Engineer: A serine on one helix of the target takes hydrogen bonds from both a side chain and the backbone of our nanobody. The target is a bacterial methylated-DNA--protein-cysteine methyltransferase, a DNA repair protein.

The target sequence is: MSQLCYDIFDSPIGILTIVADTDALCRVMLPSNDHTTKEHECWHYAPSTTLLKQARTQLLDYLHGELHTFSLPLRPQGTPFQCAVWKALAHISFGQTWSYAKLAAHIGRPSASRAVGAANARNPLPIVLPCHRVIGSNGALTGFNGGLHIKRSLLYLEGTKPTHTCKTIMTS

The starting nanobody is: QLQLVESGGGLVQAGGSMRLSCAASGSSSTEFIGWHRQAPGKQRELVAAIFGDRTYYDDSVKGRFTISRDNTKNTVYLQMNSLKVEDTAVYYCARYSMARGETDYWGQGTQVTVSS

How do the two fit together?

Analyst: Every structure and binding effect here is predicted by computation, not measured. Numbering runs sequentially along each chain, with no antibody scheme. That serine is the target's S153, held by Y96 and the backbone of M98 in the binder's CDR3 loop. From CDR1 and CDR2, the binder's T30, F32 and F51 together cover the target's H64, Y156 and L157. Each variant is compared with the parent sequence, meaning the best design so far.

Engineer: What does R54T do in the binder's CDR2?

Analyst: Computed binding stays about the same. Arginine lies against the target's F94, whereas threonine meets E158 and hydrogen-bonds to the backbone of L157. The new contacts may simply offset the lost one, and the parent sequence keeps R54.

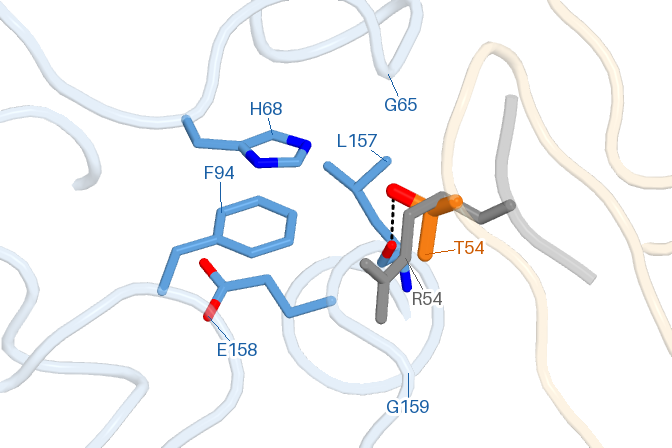
R54T, with the old side chain in gray, the new one in orange and target residues, including F94, L157 and E158, in blue. Dashes in these pictures mark polar contacts in a single prediction; the description keeps to bonds found in a majority of the models.

Engineer: And F32I, in CDR1?

Analyst: It is predicted to be harmless, with no gain to carry forward. Phenylalanine reaches the target's Y156 and L157, while the smaller isoleucine reaches only Y156. An aromatic ring therefore seems dispensable here.

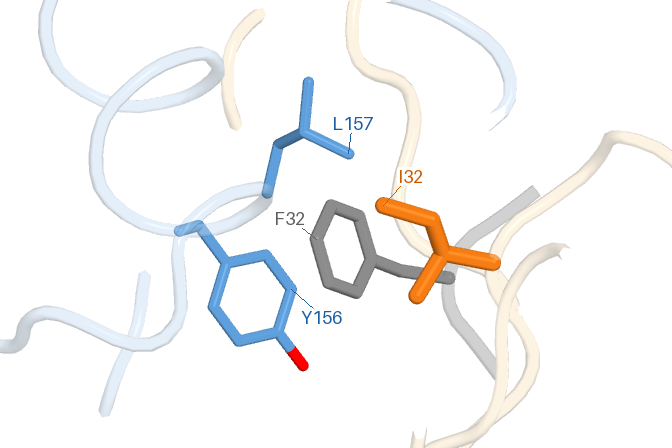
F32I beside the target's Y156 and L157.

Engineer: What about T30Q in the same loop?

Analyst: The variant is about as likely to bind, by the model. Glutamine rests against the target's H64 as threonine does, and the binder's F51 picks up the target's L63. The longer polar side chain brings no evident benefit, so T30 stays.

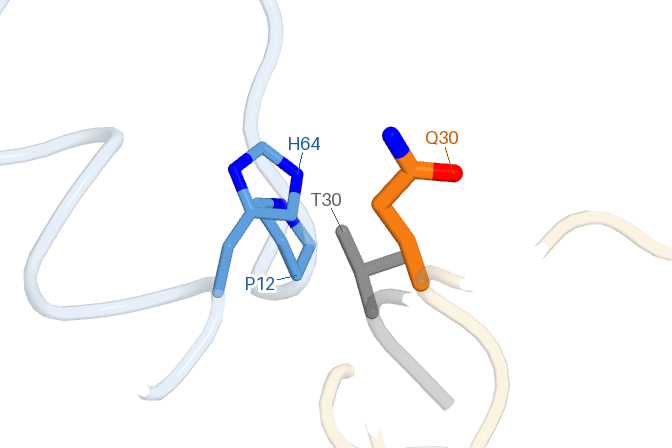
T30Q with the target's P12 and H64.

Engineer: How does D104N fare in CDR3?

Analyst: Computed binding goes down sharply. Aspartate has no stable contact with the target, yet with asparagine the nanobody cannot be placed reliably. The contacts don't explain this. Since the two side chains are so alike in shape, the negative charge may matter.

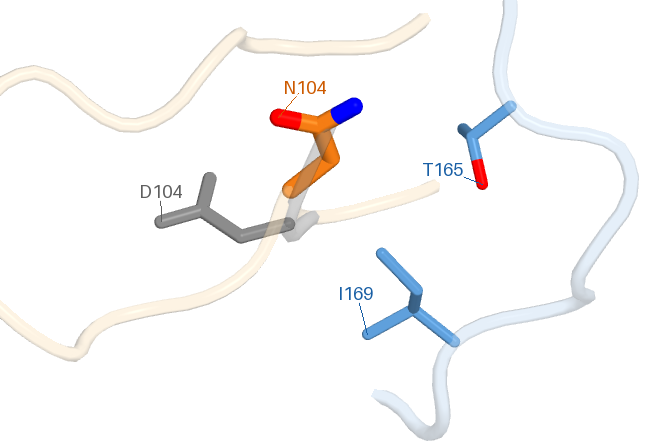
D104N laid onto the parent's pose, near the target's T165 and I169.

Engineer: Back in CDR1, what comes of T30W?

Analyst: It is expected neither to help nor to hurt. The broad tryptophan ring keeps the target's H64 and adds P12, and the binder's F51 again reaches the target's L63. Extra contact at this spot apparently earns little, and the parent sequence is unchanged.

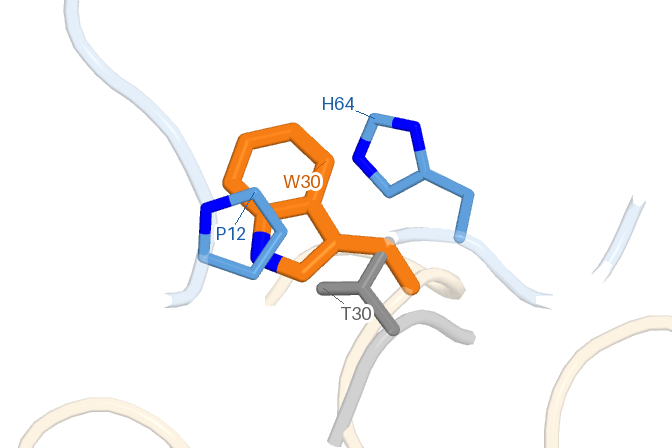
T30W beside the target's P12 and H64.

Engineer: What happens with G101D in CDR3?

Analyst: It is predicted to impair binding severely. The glycine backbone hydrogen-bonds to the target's R152, and with aspartate no dependable binding arrangement emerges. An acid near an arginine might look attractive, but the loop may need glycine's small size or unusual backbone freedom.

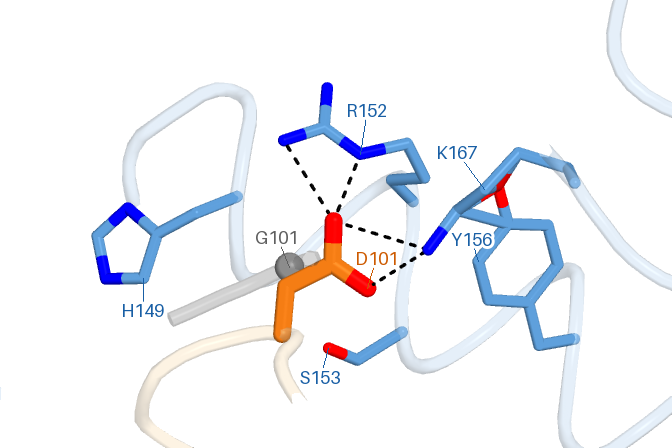
G101D among the target's H149, R152, S153 and Y156.

Engineer: And D104K, which reverses a charge?

Analyst: The variant is far less likely to bind, by the model. As with asparagine, its position on the target becomes uncertain. Both replacements remove the acid, which suggests an indirect role for D104, perhaps in shaping CDR3.

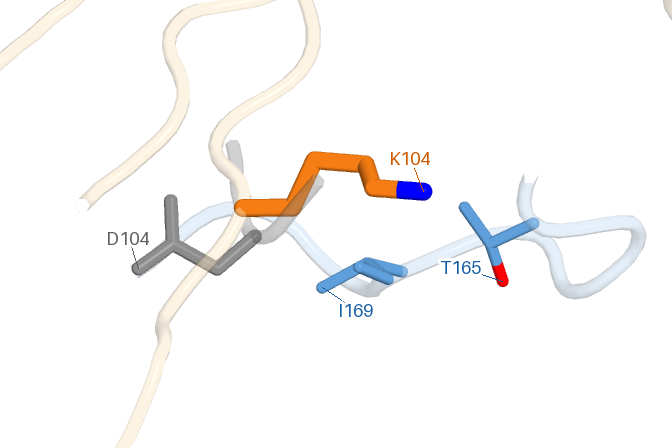
D104K laid onto the parent's pose, with the target's T165 and I169.

Engineer: What does F51L do in CDR2?

Analyst: Computed binding goes up, and this variant becomes the parent sequence. Leucine keeps phenylalanine's contacts with the target's H64 and L157 and adds G65. Elsewhere, the backbone of the binder's A99 gains a hydrogen bond to the target's H149. A smaller, branched hydrophobic group plausibly fits between these target helices better than a flat ring.

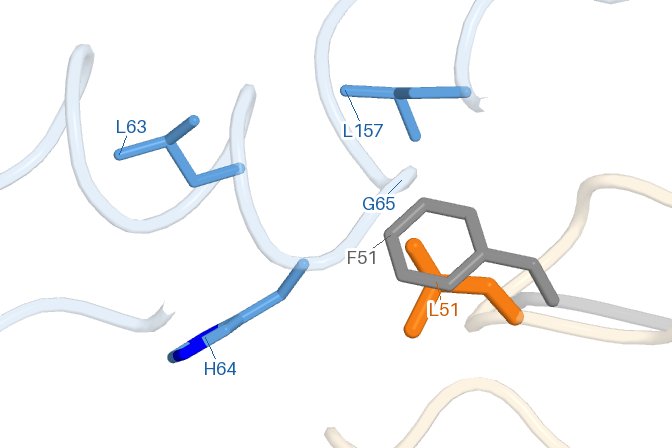
F51L with the target's L63, H64, G65 and L157.

Engineer: With L51 in place, how does T103V fare in CDR3?

Analyst: It is expected to hurt, so threonine stays. Threonine only grazes the target's M170, and valine holds no lasting contact. Valine has nearly the same shape but a methyl in place of the hydroxyl, so the cost may come from lost polarity.

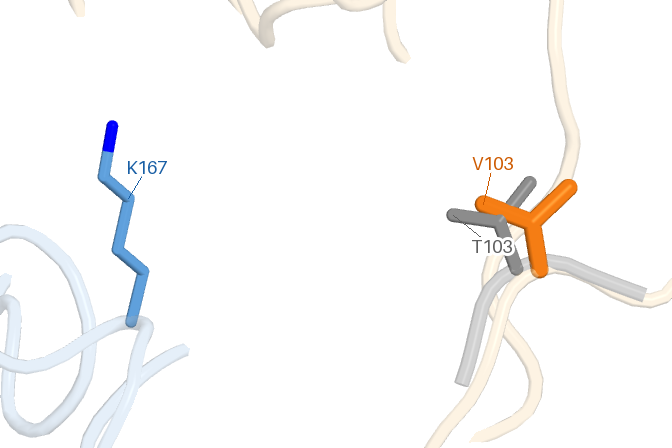
T103V near the target's K167.

Engineer: What about L51G?

Analyst: Computed binding goes down. Without a side chain, position 51 lets go of the target's H64, G65 and L157, and the nanobody shifts. The binder's R54 trades the target's H68 for a hydrogen bond to the L157 backbone, and the binder's A99 loses its bond to H149. Leucine's bulk probably helps seat the loop.

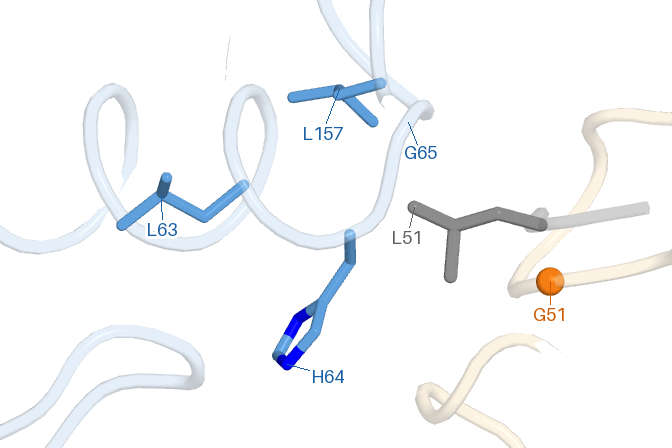
L51G beside the target's H64, G65 and L157.

Engineer: And E102A, in CDR3?

Analyst: It is predicted to be very harmful. Neither glutamate nor alanine engages the target consistently, although the bond from the binder's A99 to the target's H149 disappears. That alone hardly explains so large a drop. As at position 104, charge or loop shape may be involved.

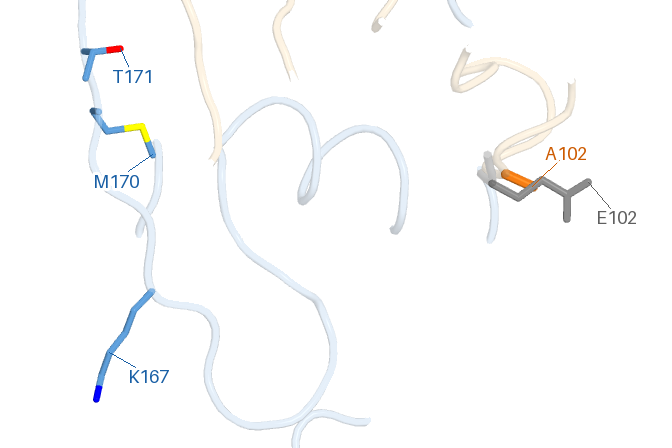
E102A with the target's K167, M170 and T171.

Engineer: What does G101Y give?

Analyst: A variant that is much less likely to bind, by the model. Where glycine offers a backbone hydrogen bond to the target's R152, tyrosine yields no trustworthy picture of the complex. Crowding is possible, but there are no reliable contacts to confirm it.

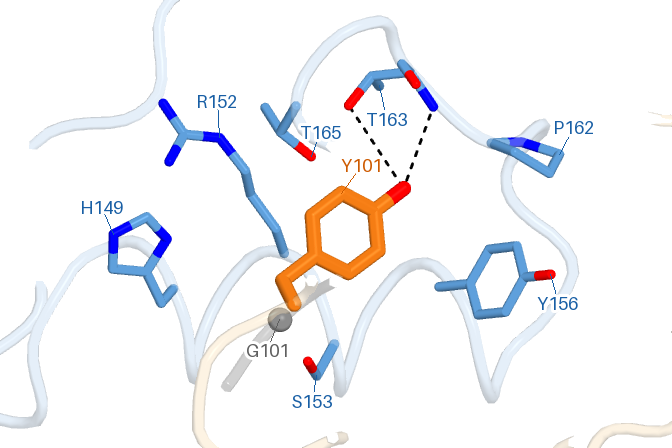
G101Y among the target's H149, R152, S153 and Y156.

Engineer: And the more flexible side chain of G101M?

Analyst: Computed binding again goes down steeply, and the placement is again uncertain. Acidic, aromatic and flexible hydrophobic replacements all fare alike, which points to a need for glycine itself next to the target's R152.

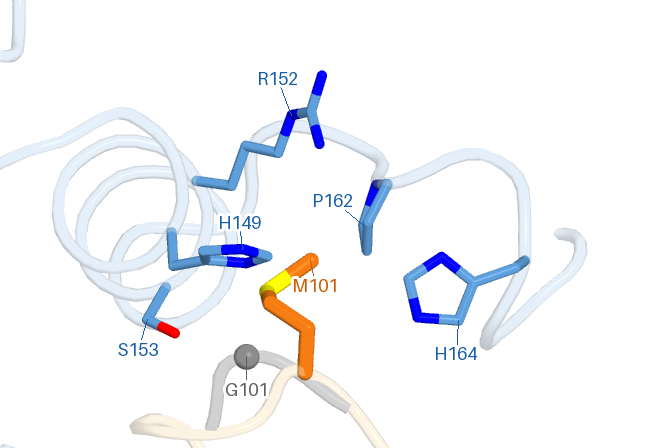
G101M near the target's H149, R152 and S153.

Engineer: How does L51H compare with the parent sequence?

Analyst: It is predicted to impair binding. Histidine keeps the target's H64 and L157 and hydrogen-bonds to the backbone of L63, but gives up G65. The binder's E31 takes over from T30 at the target's H64, adding a hydrogen bond, while the binder's Y56 and A99 lose the target's K161 and H149, respectively. New hydrogen bonds do not seem to make up for leucine's nonpolar fit, so L51 stays.

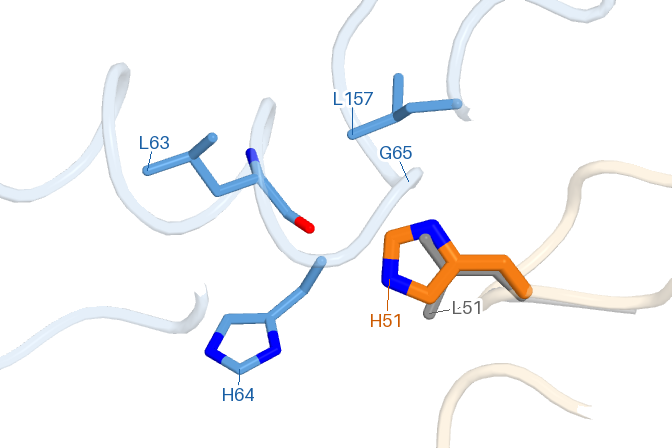
L51H with the target's L63, H64, G65 and L157.

Engineer: What happens with T30G?

Analyst: Computed binding hardly moves, and the replacement is not kept. Glycine only brushes the target's P12 and H64. The binder's R54 gains a hydrogen bond to the target's L157 backbone, while the binder's A99 loses its bond to H149, so that bond looks nonessential. With glutamine and tryptophan also tolerated, the side chain at position 30 appears to matter little.

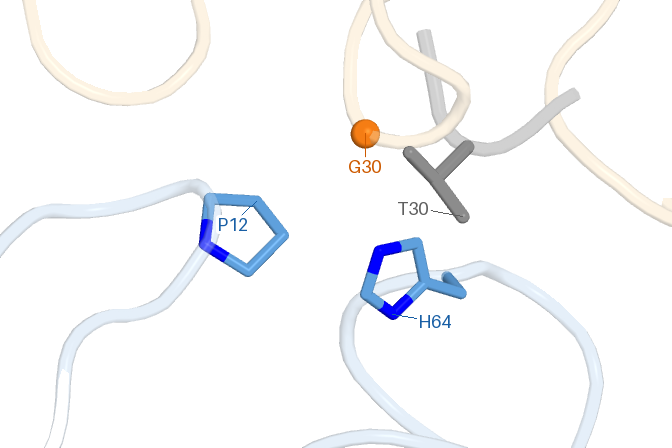
T30G near the target's P12 and H64.

Engineer: What about D53A in CDR2?

Analyst: It is predicted to improve binding, and it joins F51L in the parent sequence. Aspartate skims the target's G65, E66 and H68. Alanine has no persistent contact in this variant, and the binder's Y56 loses the target's K161. The gain may come from removing a negative charge near the target's acidic E66.

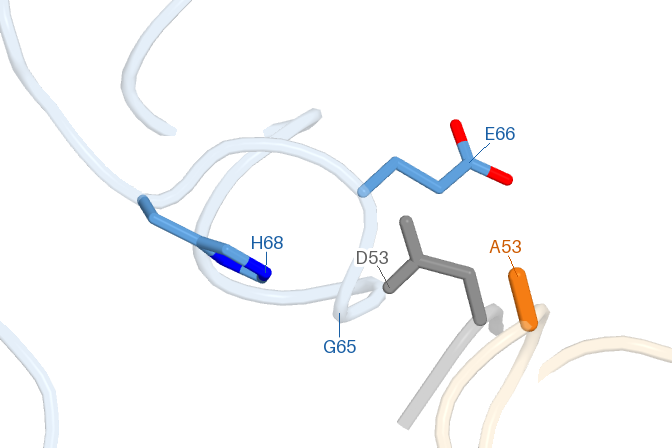
D53A beside the target's G65, E66 and H68.

Engineer: And next door, G52L?

Analyst: It is expected to hurt badly, so glycine stays. Leucine presses against the target's H64, which glycine scarcely reaches, but the nanobody shifts. The binder's T30 and L51 both lose H64 and its R54 loses the target's G65, though L51 gains the target's Y156. The added bulk seems to displace its neighbors.

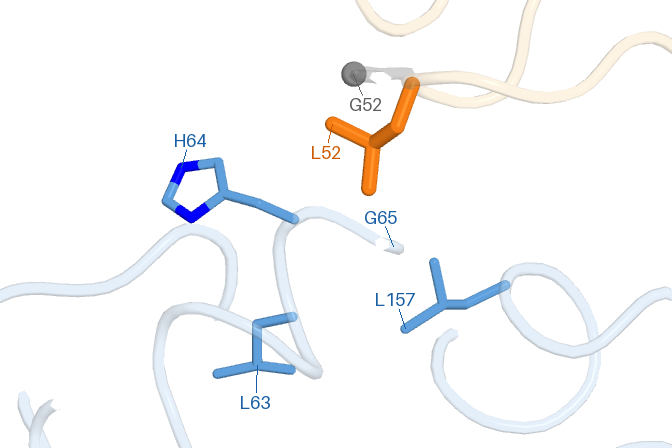
G52L with the target's L63, H64, G65 and L157.

Engineer: What does T103N do in CDR3?

Analyst: Computed binding goes up greatly, and the replacement is carried forward. Threonine's faint contact with the target's M170 goes, and asparagine finds no steady partner on the target. Elsewhere, the binder's E31 now lies against the target's H64 and hydrogen-bonds to it, as T30 and L51 release it. The binder's F32 moves from the target's Y156 to P12.

The effect thus looks indirect. Given the result with valine, a polar residue here may favor a better loop arrangement. The E31 bond is unlikely to be the whole explanation, since it also appears with L51H.

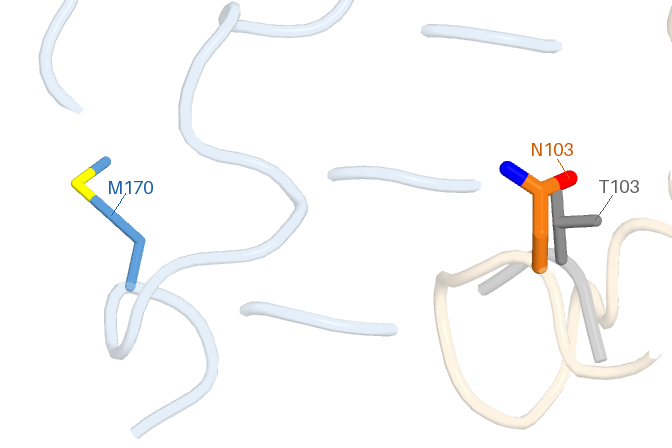
T103N near the target's M170.

Engineer: Which design ranks highest overall?

Analyst: The one with F51L+D53A+T103N, which is far more likely to bind than the start, by the model, and has a confidently predicted interface.

Its sequence is: QLQLVESGGGLVQAGGSMRLSCAASGSSSTEFIGWHRQAPGKQRELVAAILGARTYYDDSVKGRFTISRDNTKNTVYLQMNSLKVEDTAVYYCARYSMARGENDYWGQGTQVTVSS

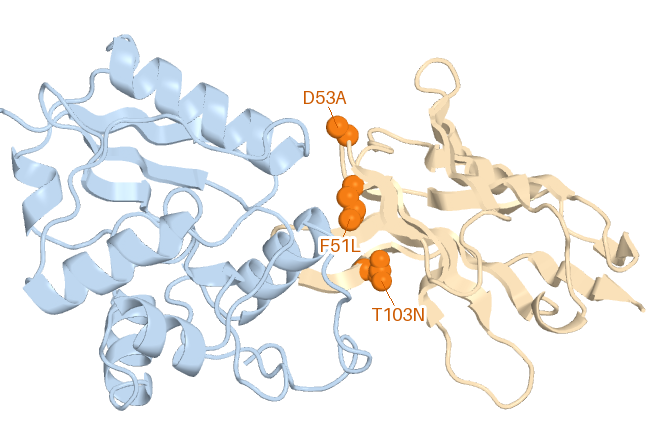
The whole final complex, with the target in pale blue, the binder in pale orange and the side chains of F51L+D53A+T103N as orange spheres.

Engineer: So what does this target want from a binder?

Analyst: The predictions favor a CDR3 anchored around the target's S153. The binder's Y96 supplies a hydrogen bond there and an aromatic ring against Y156, while its M98 spreads a hydrophobic side chain over the target's P12, I13 and L157. The binder's A99 bonds backbone to backbone with the target's P12. No variant alters these three, so their importance is inferred from contacts alone. The variants do support glycine at binder position 101, beside the target's R152, along with acids at 102 and 104 and asparagine at 103, even though those last three have no firm hold on the target.

In CDR2, the predictions favor a medium-sized aliphatic residue at 51, glycine at 52 and a small, uncharged residue at 53. In the final complex, the binder's L51 meets the target's Y156 and L157, and its A53 settles against the target's G65 and E66, with a backbone hydrogen bond to H64. The binder's E31 also engages that histidine. Position 30 is permissive, and positions 32 and 54 each tolerate the one replacement tried.

The predictions argue against adding side chains at the binder's G52 or G101, removing the CDR3 acids, putting valine at 103, or exchanging L51 for glycine or histidine.